User: The target is a DUF4258 domain-containing protein from Acetobacteraceae.

Target sequence: MPHDAERRRLQNAITQGARIVWTAHAKERSQERHISKLIAERVLRRGNIDQIEAPLNGDEAWRVVGTDNDGRRIGVVVTLKDDVCIIRIITVMALR

Starting nanobody, numbered sequentially along the chain: QVQLQESGGGLVQAGGSLRLSCAASAALSRFDEVGWYRQAPGKERAAAAAAFSDGVTAAADSVKGRFTISRDNAKNTVYLQMNSLKPEDTAVYYCAAQLDGSISYDYWGQGTQVTVSS

Co-folded model of the target and the binder:
């Protein structure tokens, strides 16, 4: 699978009990797009990474993709802060 | 443009304490994250502690229980209280901040040197 190394890092963080922190932006998108916290976090745990954005200054952002209970495709964009054991949810989106 | 200015670094004996300050030229509420990063000689820059807009704070395992991040919104200042300092804490400490919705650290301070002698 593409981005296997990043998926493993994310899974290791989850297994080690990383705290999931929602940004204000992600909370707004969650409400607007009707993507519950529970569904987004399930996609985070089970989905594959389909995109990576590597900014000049900052952490890589990974888009994790999966489906909700109705088969709607969902994207969850996260950054992983290994050093402080935090997973940040930056935004959530419905995919085609 | 926002400026971040660190202060409080210096030379300290092992076991001692220092308090670093990061003064922001804008309201802290504009940031999703404000954090302290450190870079020791020959090492990559790494997060030491972070504070998030919802009140969550976190620290690296190597400093957990010794370093505490806090914020004073009235003064637009973030603090790093560093206790029980060890020689391996010697590094340049940077304040960094990330705007809400961004994946980049939009602002970085110039850094302040912390040197812990045995």
């Amino acid at each position: 699978m593409p981005h296997d190394a990043e998926r493993r890092r994310l899974q290791n963080a989850i297994t080690q009990g990383a705290r999931i922190v929602w940004t204000a932006h992600a909370k707004e998108r969650s409400q607007e797009r009707h993507i519950s916290k529970l569904i987004a976090e399930r996609v985070l745990r089970r989905g594959n990474i389909d995109q990576i954005e590597a900014p000049l200054n900052g952490d890589e952002a990974w888009r994790v993709v999966g489906t909700d209970n109705d088969g709607r495709r969902i994207g969850v964009v996260v950054t992983l802060k290994d050093d402080v054991c935090i997973i940040r949810i930056i935004t959530v989106m419905a995919l085609r | 443009q926002v400026q971040l200015q660190e202060s409080g670094g210096g030379l300290v004996q092992a076991g001692g304490s220092l308090r670093l300050s990061c003064a922001a030229s804008a309201a802290l509420s504009r940031f999703d994250e404000v954090g302290w990063y450190r870079q020791a000689p020959g090492k990559e820059r790494a997060a030491a502690a972070a504070a998030f807009s919802d009140g969550v704070t976190a620290a690296a395992d190597s400093v957990k229980g010794r370093f505490t991040i806090s914020r004073d919104n009235a003064k637009n200042t973030v603090y790093l209280q560093m206790n029980s300092l060890k020689p391996e804490d010697t590094a340049v400490y940077y304040c960094a901040a990330q705007l809400d919705g961004s994946i980049s650290y939009d602002y970085w301070g110039q850094g302040t040197q912390v040197t812990v002698s045995s």

Expert: Every structure and binding outcome here is a prediction from a modelled interface, not a measurement.

User: Does mutating the binder's D to S at position 32 and F to W at position 52 leave binding unchanged?

Expert: No, predicted binding drops sharply. D32 in CDR1 touches the target's T23 and forms a salt bridge with R88, while F52 in CDR2 lies against V21, K81, I86 and R88. The variant has no reliable modelled placement. Serine gives up the charge and tryptophan may be too bulky, so either could be responsible.

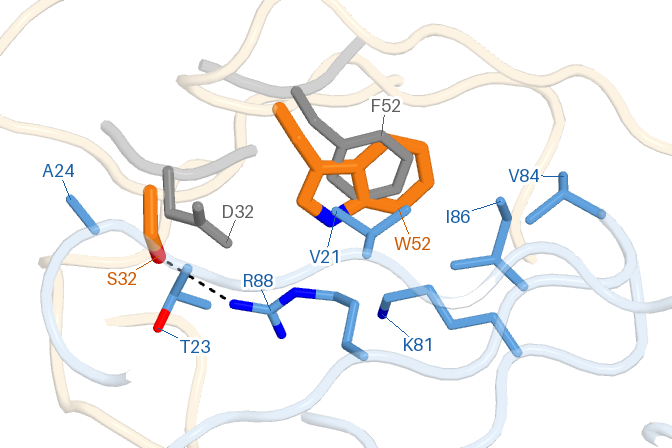
F to W at position 52 and D to S at position 32 near target V21, T23 and R88, with old side chains gray, new ones orange and target residues blue. Dashes in these pictures mark polar contacts in a single prediction; only those that persist from model to model count as bonds in the text.

User: How do A to P at position 58 and D to T at position 100 affect the favourability of binding?

Expert: It goes far down in the prediction. A58 in CDR2 rests on the target's V84 and I86, and D100 in CDR3 contacts A24 and H25, hydrogen bonding to the H25 backbone. No trustworthy complex emerges. Proline could distort the binder's backbone, and threonine may not reproduce that bond.

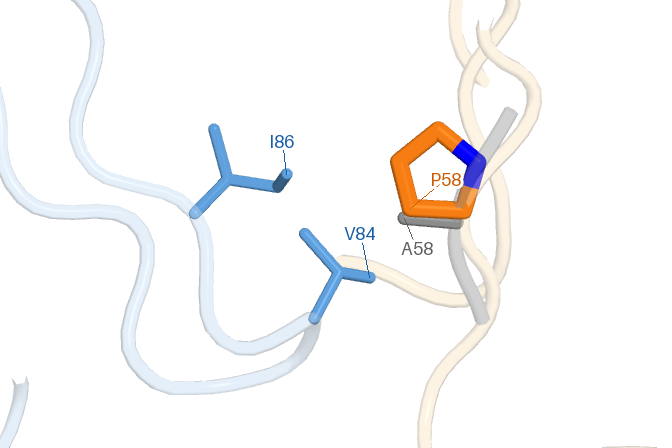
A to P at position 58 beside target V84 and I86.

User: How does E to D at position 33, with Q to G at position 98, stack up against the incumbent?

Expert: Roughly level in predicted binding, so the starting design stays. In CDR1, the shorter D33 keeps both of E33's salt bridges, to the target's K81 and R88. In CDR3, glycine loses Q98's hydrogen bond to R88, and the binder's Y105 loses its backbone bond with N57. Those two bonds appear dispensable in this combination.

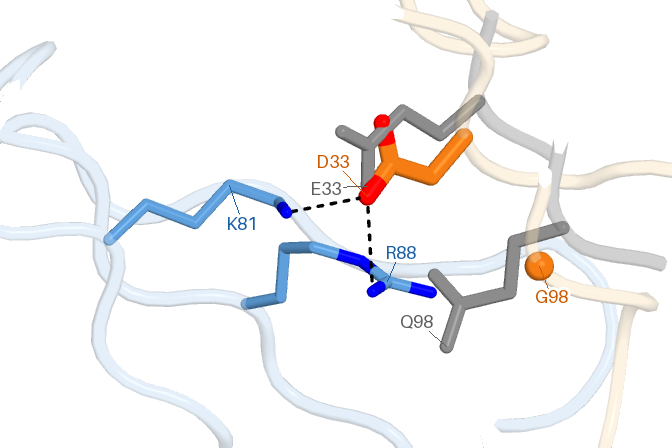
E to D at position 33 and Q to G at position 98 near target K81 and R88.

User: Is it a worse binder after E to A at position 33 and S to R at position 104?

Expert: Yes, it is predicted to bind far worse. Alanine cannot form E33's salt bridges, and arginine puts a long, charged side chain where S104 in CDR3 only grazes the target's P55, N57 and G58. With no dependable structure for the variant, the two effects cannot be separated.

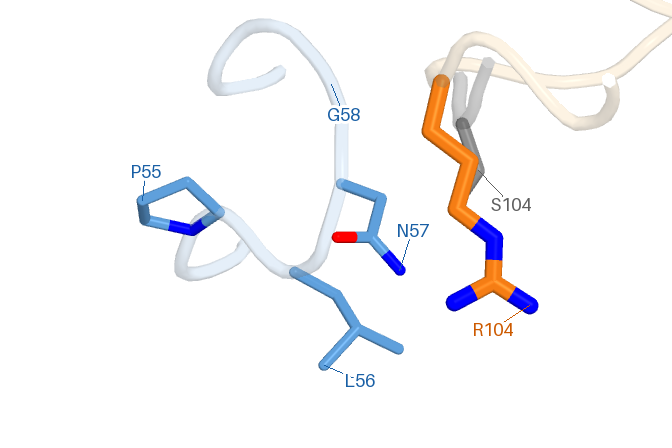
S to R at position 104 by the target loop from P55 to G58.

User: Do D to E at position 100 and I to Y at position 103 leave binding unchanged?

Expert: Yes, predicted binding is about the same, and the incumbent stays. E100 loses the hold on the target's H25 and just brushes A24. I103 in CDR3 sits among the target's E53, P55, A61, T79 and I90; tyrosine keeps E53, A61 and I90 and adds a hydrogen bond to E53. That may offset the losses, which include binder D32's salt bridge.

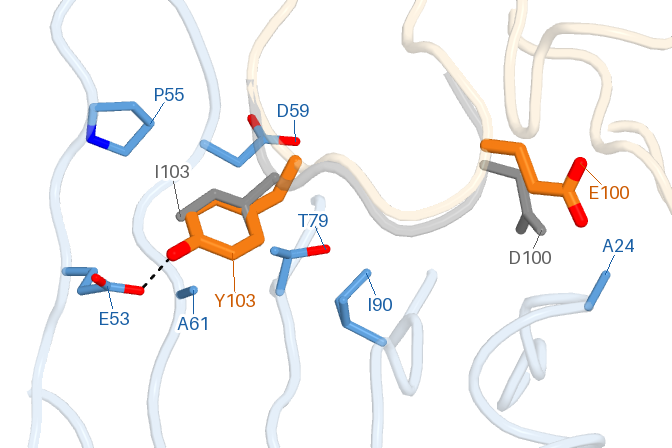
I to Y at position 103 and D to E at position 100, with target A24, E53, A61 and I90.

User: What happens to the favourability of binding with V to F at position 56 and S to F at position 104?

Expert: It is predicted to go down. F56 in CDR2 keeps valine's contacts with the target's R19 and V21 and reaches I86, while F104 settles on P55. Binder D32 gains a bond to the A24 backbone, but F52 loses K81 and R88, and A58 loses V84. The added rings may displace existing packing.

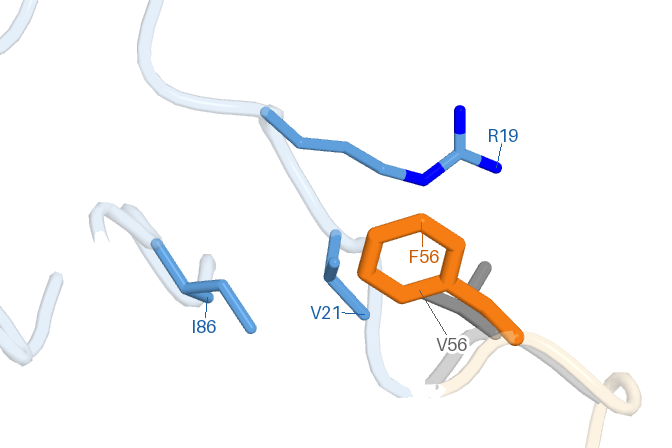
V to F at position 56 against target R19, V21 and I86.

User: Where do A to V at position 59 and Q to W at position 98 stand against the incumbent?

Expert: Behind it on predicted binding. Position 59 in CDR2 only skims the target's D83 and V84 either way. W98 trades the R88 hydrogen bond for packing on I90. The binder's D106 and W108 gain contacts with G58 and N57, but A47, F52 and V56 lose packing on D83, K81 and V21, respectively, suggesting a shifted fit.

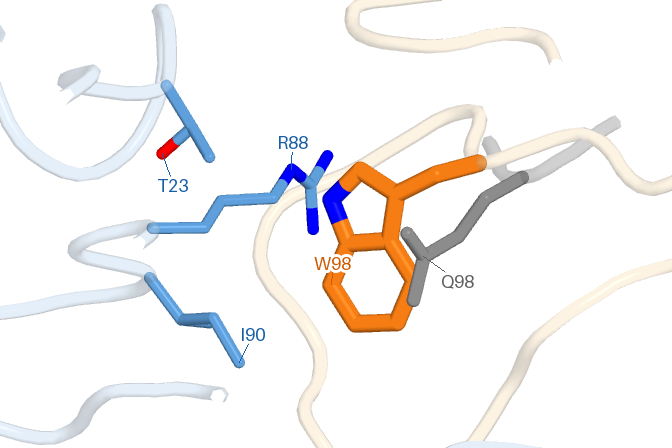
Q to W at position 98 near target T23, R88 and I90.

User: Does the nanobody bind worse with E to Q at position 33 and I to D at position 103?

Expert: Yes, much worse in the model, which finds no convincing pose. Glutamine removes the charge that pairs with the target's K81 and R88. Aspartate brings a negative charge into isoleucine's largely nonpolar site, next to the target's E53. That looks costly, though it is not tested alone.

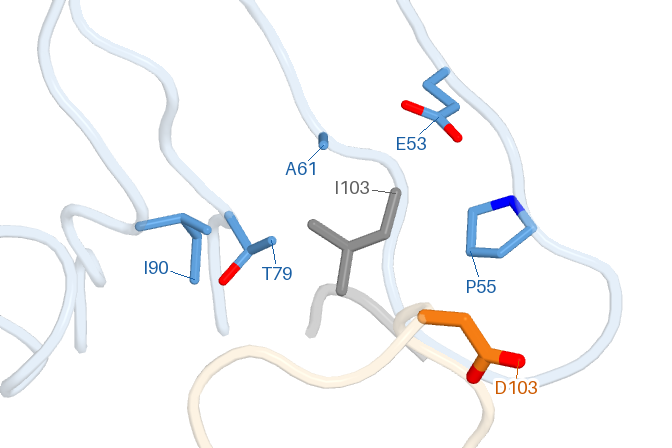
I to D at position 103, laid onto the earlier design's pose, among target E53, P55, A61, T79 and I90.

User: Is binding unchanged by A to N at position 59 and D to M at position 100?

Expert: No, computed binding goes down. N59 stays marginal, and M100 makes no lasting contact where aspartate holds the target's A24 and H25. Binder E33 and W108 gain packing on R88 and N57, but V56 loses V21 and I103 loses P55 and A61. Losing the aspartate's hold may loosen CDR3.

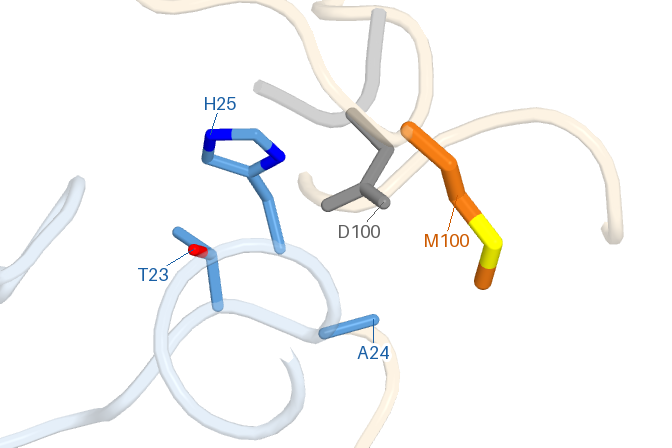
D to M at position 100 near target T23, A24 and H25.

User: How does the favourability of binding respond to Q to Y at position 98 and S to T at position 104?

Expert: It falls in the prediction. Y98 swaps the bond to the target's R88 for packing and hydrogen bonds at D59, while T104 only grazes E53 and P55. Binder F52 loses K81, and I103 loses E53 and P55. As with tryptophan, a large ring at 98 comes with lost packing elsewhere.

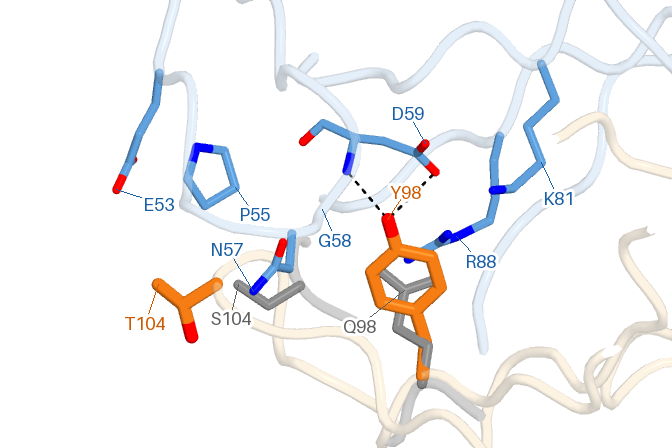
Q to Y at position 98 and S to T at position 104, with target P55, D59 and R88.

User: How does D to E at position 54, with A to M at position 58, compare with the incumbent?

Expert: Far behind it on predicted binding, with no credible placement. D54 in CDR2 makes only glancing contact with the target's V21, W22 and K27, whereas A58 sits directly on V84 and I86. Methionine may not fit there, although the longer acid could also contribute.

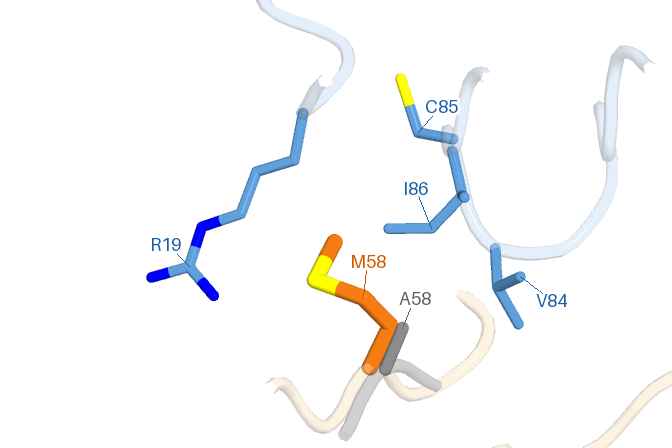
A to M at position 58 beside target R19, V84 and I86.

User: Is the binder worse after F to V at position 52 and V to T at position 56?

Expert: Yes, it is expected to bind far worse, and its position on the target is uncertain. Valine has much less surface than F52 to cover the target's V21 and I86, and threonine adds a hydroxyl where V56 meets R19 and V21. Both plausibly weaken the same hydrophobic patch.

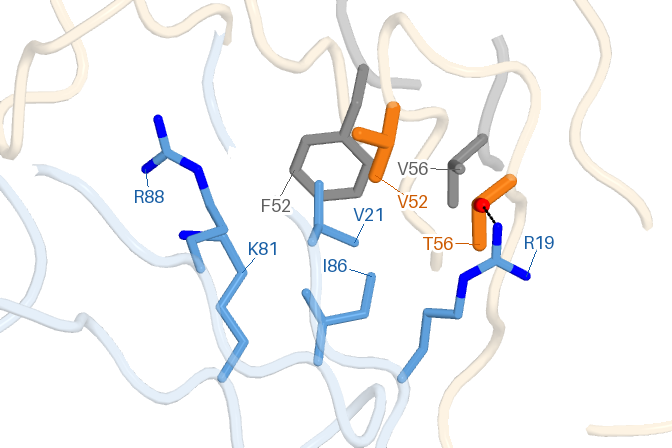
F to V at position 52 and V to T at position 56 over target R19, V21 and I86.

User: Does binding stay the same with V to A at position 56 and D to Y at position 100?

Expert: No, predicted binding falls steeply, and the complex cannot be modelled reliably. Alanine offers less to the target's R19 and V21, while tyrosine replaces the compact acid at A24 and H25 with a large ring. The damage could come from either site.

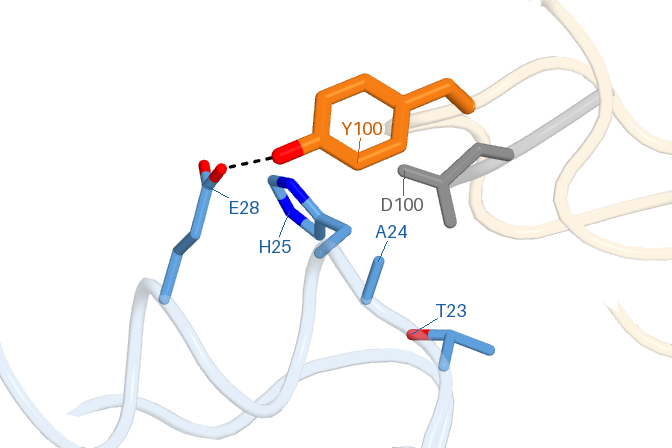
D to Y at position 100 near target A24, H25 and E28.

User: How is the favourability of binding affected by D to G at position 54 and Y to H at position 105?

Expert: It goes up in the prediction, and this variant becomes the incumbent. G54 drops aspartate's faint contacts. H105 in CDR3 keeps the backbone bond with the target's N57 but gives up tyrosine's packing on G58 and D59 and its hydrogen bonds to D59 and K81. These contacts do not explain the gain.

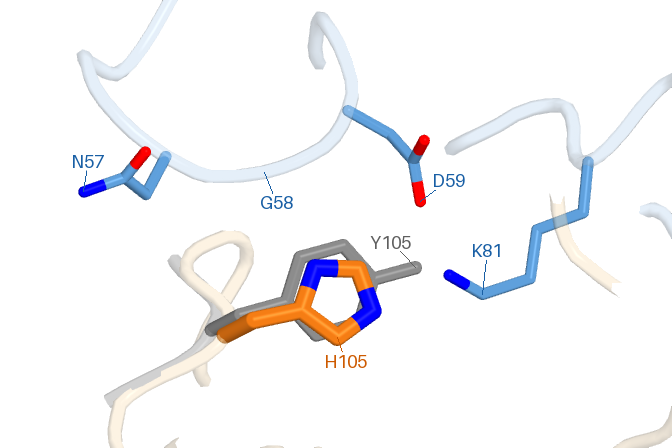
Y to H at position 105 near target N57, G58, D59 and K81.

User: How does adding E to V at position 33 and A to Q at position 59 stack up against that incumbent?

Expert: Ahead of it on predicted binding, so both mutations carry forward. In the incumbent, E33 touches and forms a salt bridge with the target's K81; valine instead packs against both K81 and R88, presumably along their nonpolar stems. Binder Q98 gains a hydrogen bond to K81, and Q59 remains peripheral. A charge at 33 therefore seems unnecessary here.

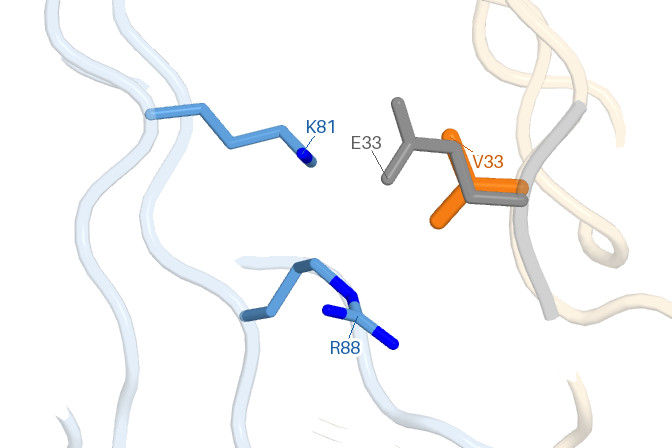
E to V at position 33 beside target K81 and R88.

User: Is it a poorer binder after D to N at position 32 and I to V at position 103?

Expert: Yes, far poorer by prediction, with no dependable pose. Asparagine cannot form D32's salt bridge with the target's R88, and valine may underfill the site of I103, which also shares a backbone bond with the target's D59. Both changes look conservative, and neither can be singled out.

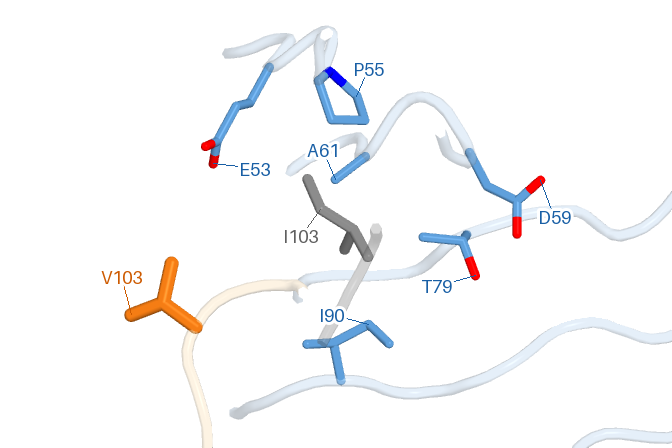
I to V at position 103, laid onto the earlier design's pose, near target P55, A61, T79 and I90.

User: Do A to V at position 58 and S to I at position 104 leave binding as it is?

Expert: No, modelled binding goes down sharply, without a reliable complex. Valine adds bulk against the target's V84 and I86, and isoleucine puts a branched, nonpolar group beside P55, N57 and G58. Proline, methionine and valine at 58 all accompany large losses, hinting at limited room, though each has a partner mutation.

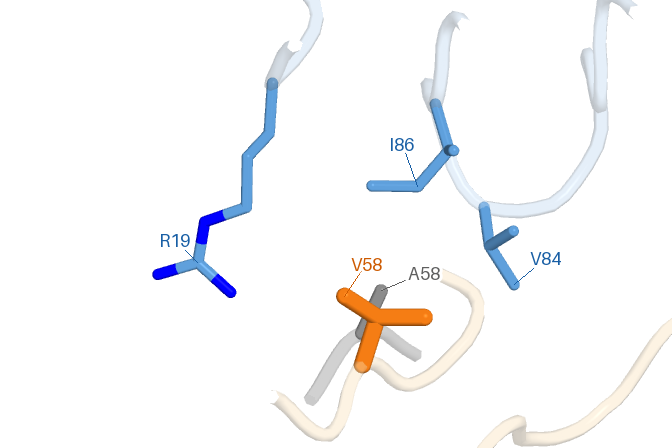
A to V at position 58 beside target R19, V84 and I86.

User: What do G to R at position 101 and S to N at position 104 do to the favourability of binding?

Expert: They raise it in the prediction, making this the incumbent. In CDR3, G101 only skims the target's T23, H25 and I90, whereas arginine rests on H25, though near the like-charged R29. N104 turns serine's faint contact into hydrogen bonds with the target's L56 and N57 backbone. Binder L99 gains a backbone bond to R88, while F52 loses its R88 contact. The new contacts plausibly outweigh that loss and any repulsion.

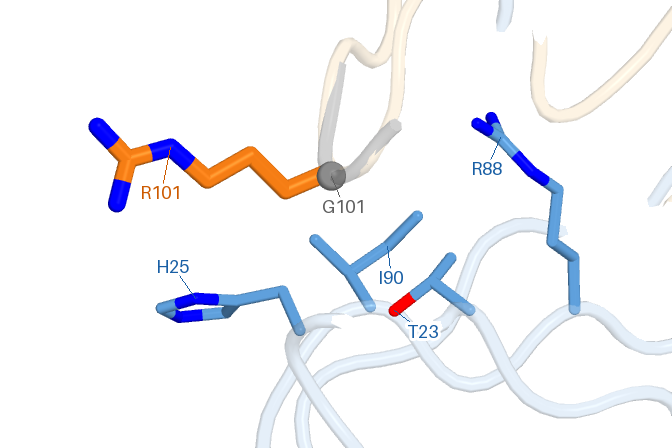
G to R at position 101 near target T23, H25, R88 and I90.

User: Which design is best overall, and what does this target want?

Expert: The best comes from that last step and is predicted, with a confidently modelled interface, to bind far better than the start. It carries V33, G54, Q59, R101, N104 and H105.

Final sequence: QVQLQESGGGLVQAGGSLRLSCAASAALSRFDVVGWYRQAPGKERAAAAAAFSGGVTAQADSVKGRFTISRDNAKNTVYLQMNSLKPEDTAVYYCAAQLDRSINHDYWGQGTQVTVSS

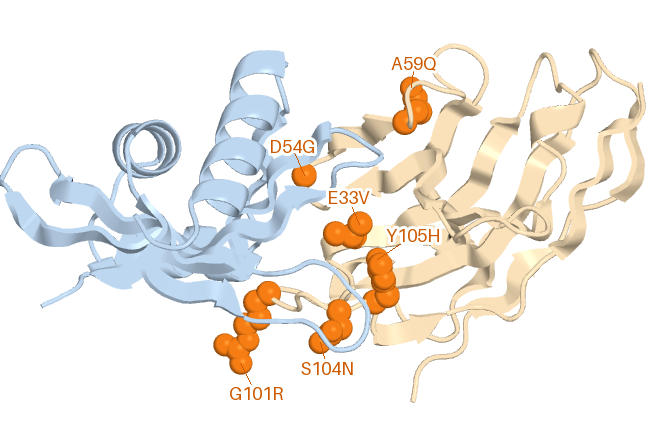
The final complex, with the target pale blue, the binder pale orange and side chains that differ from the start as orange spheres.

Since mutations come in pairs, single-position preferences are inferences. The predictions favor hydrophobic packing on the target's strands: binder F52 and V56 around V21, a small A58 on V84 and I86, and I103 among P55, A61, T79 and I90, where tyrosine also seems tolerated. At the target's K81 and R88, they favor an acidic D32, a nonpolar V33 and a hydrogen-bonding Q98, while the framework's A47 holds D83.

Along CDR3, they favor D100 bonding to the target's A24 and H25 backbone, R101 resting on H25, and N104 and H105 bonding to the loop around N57. They disfavor larger side chains at 58, rings at 98, bulky or branched replacements at 100 and 104, an acid at 103, and changes to the fit of F52 and V56.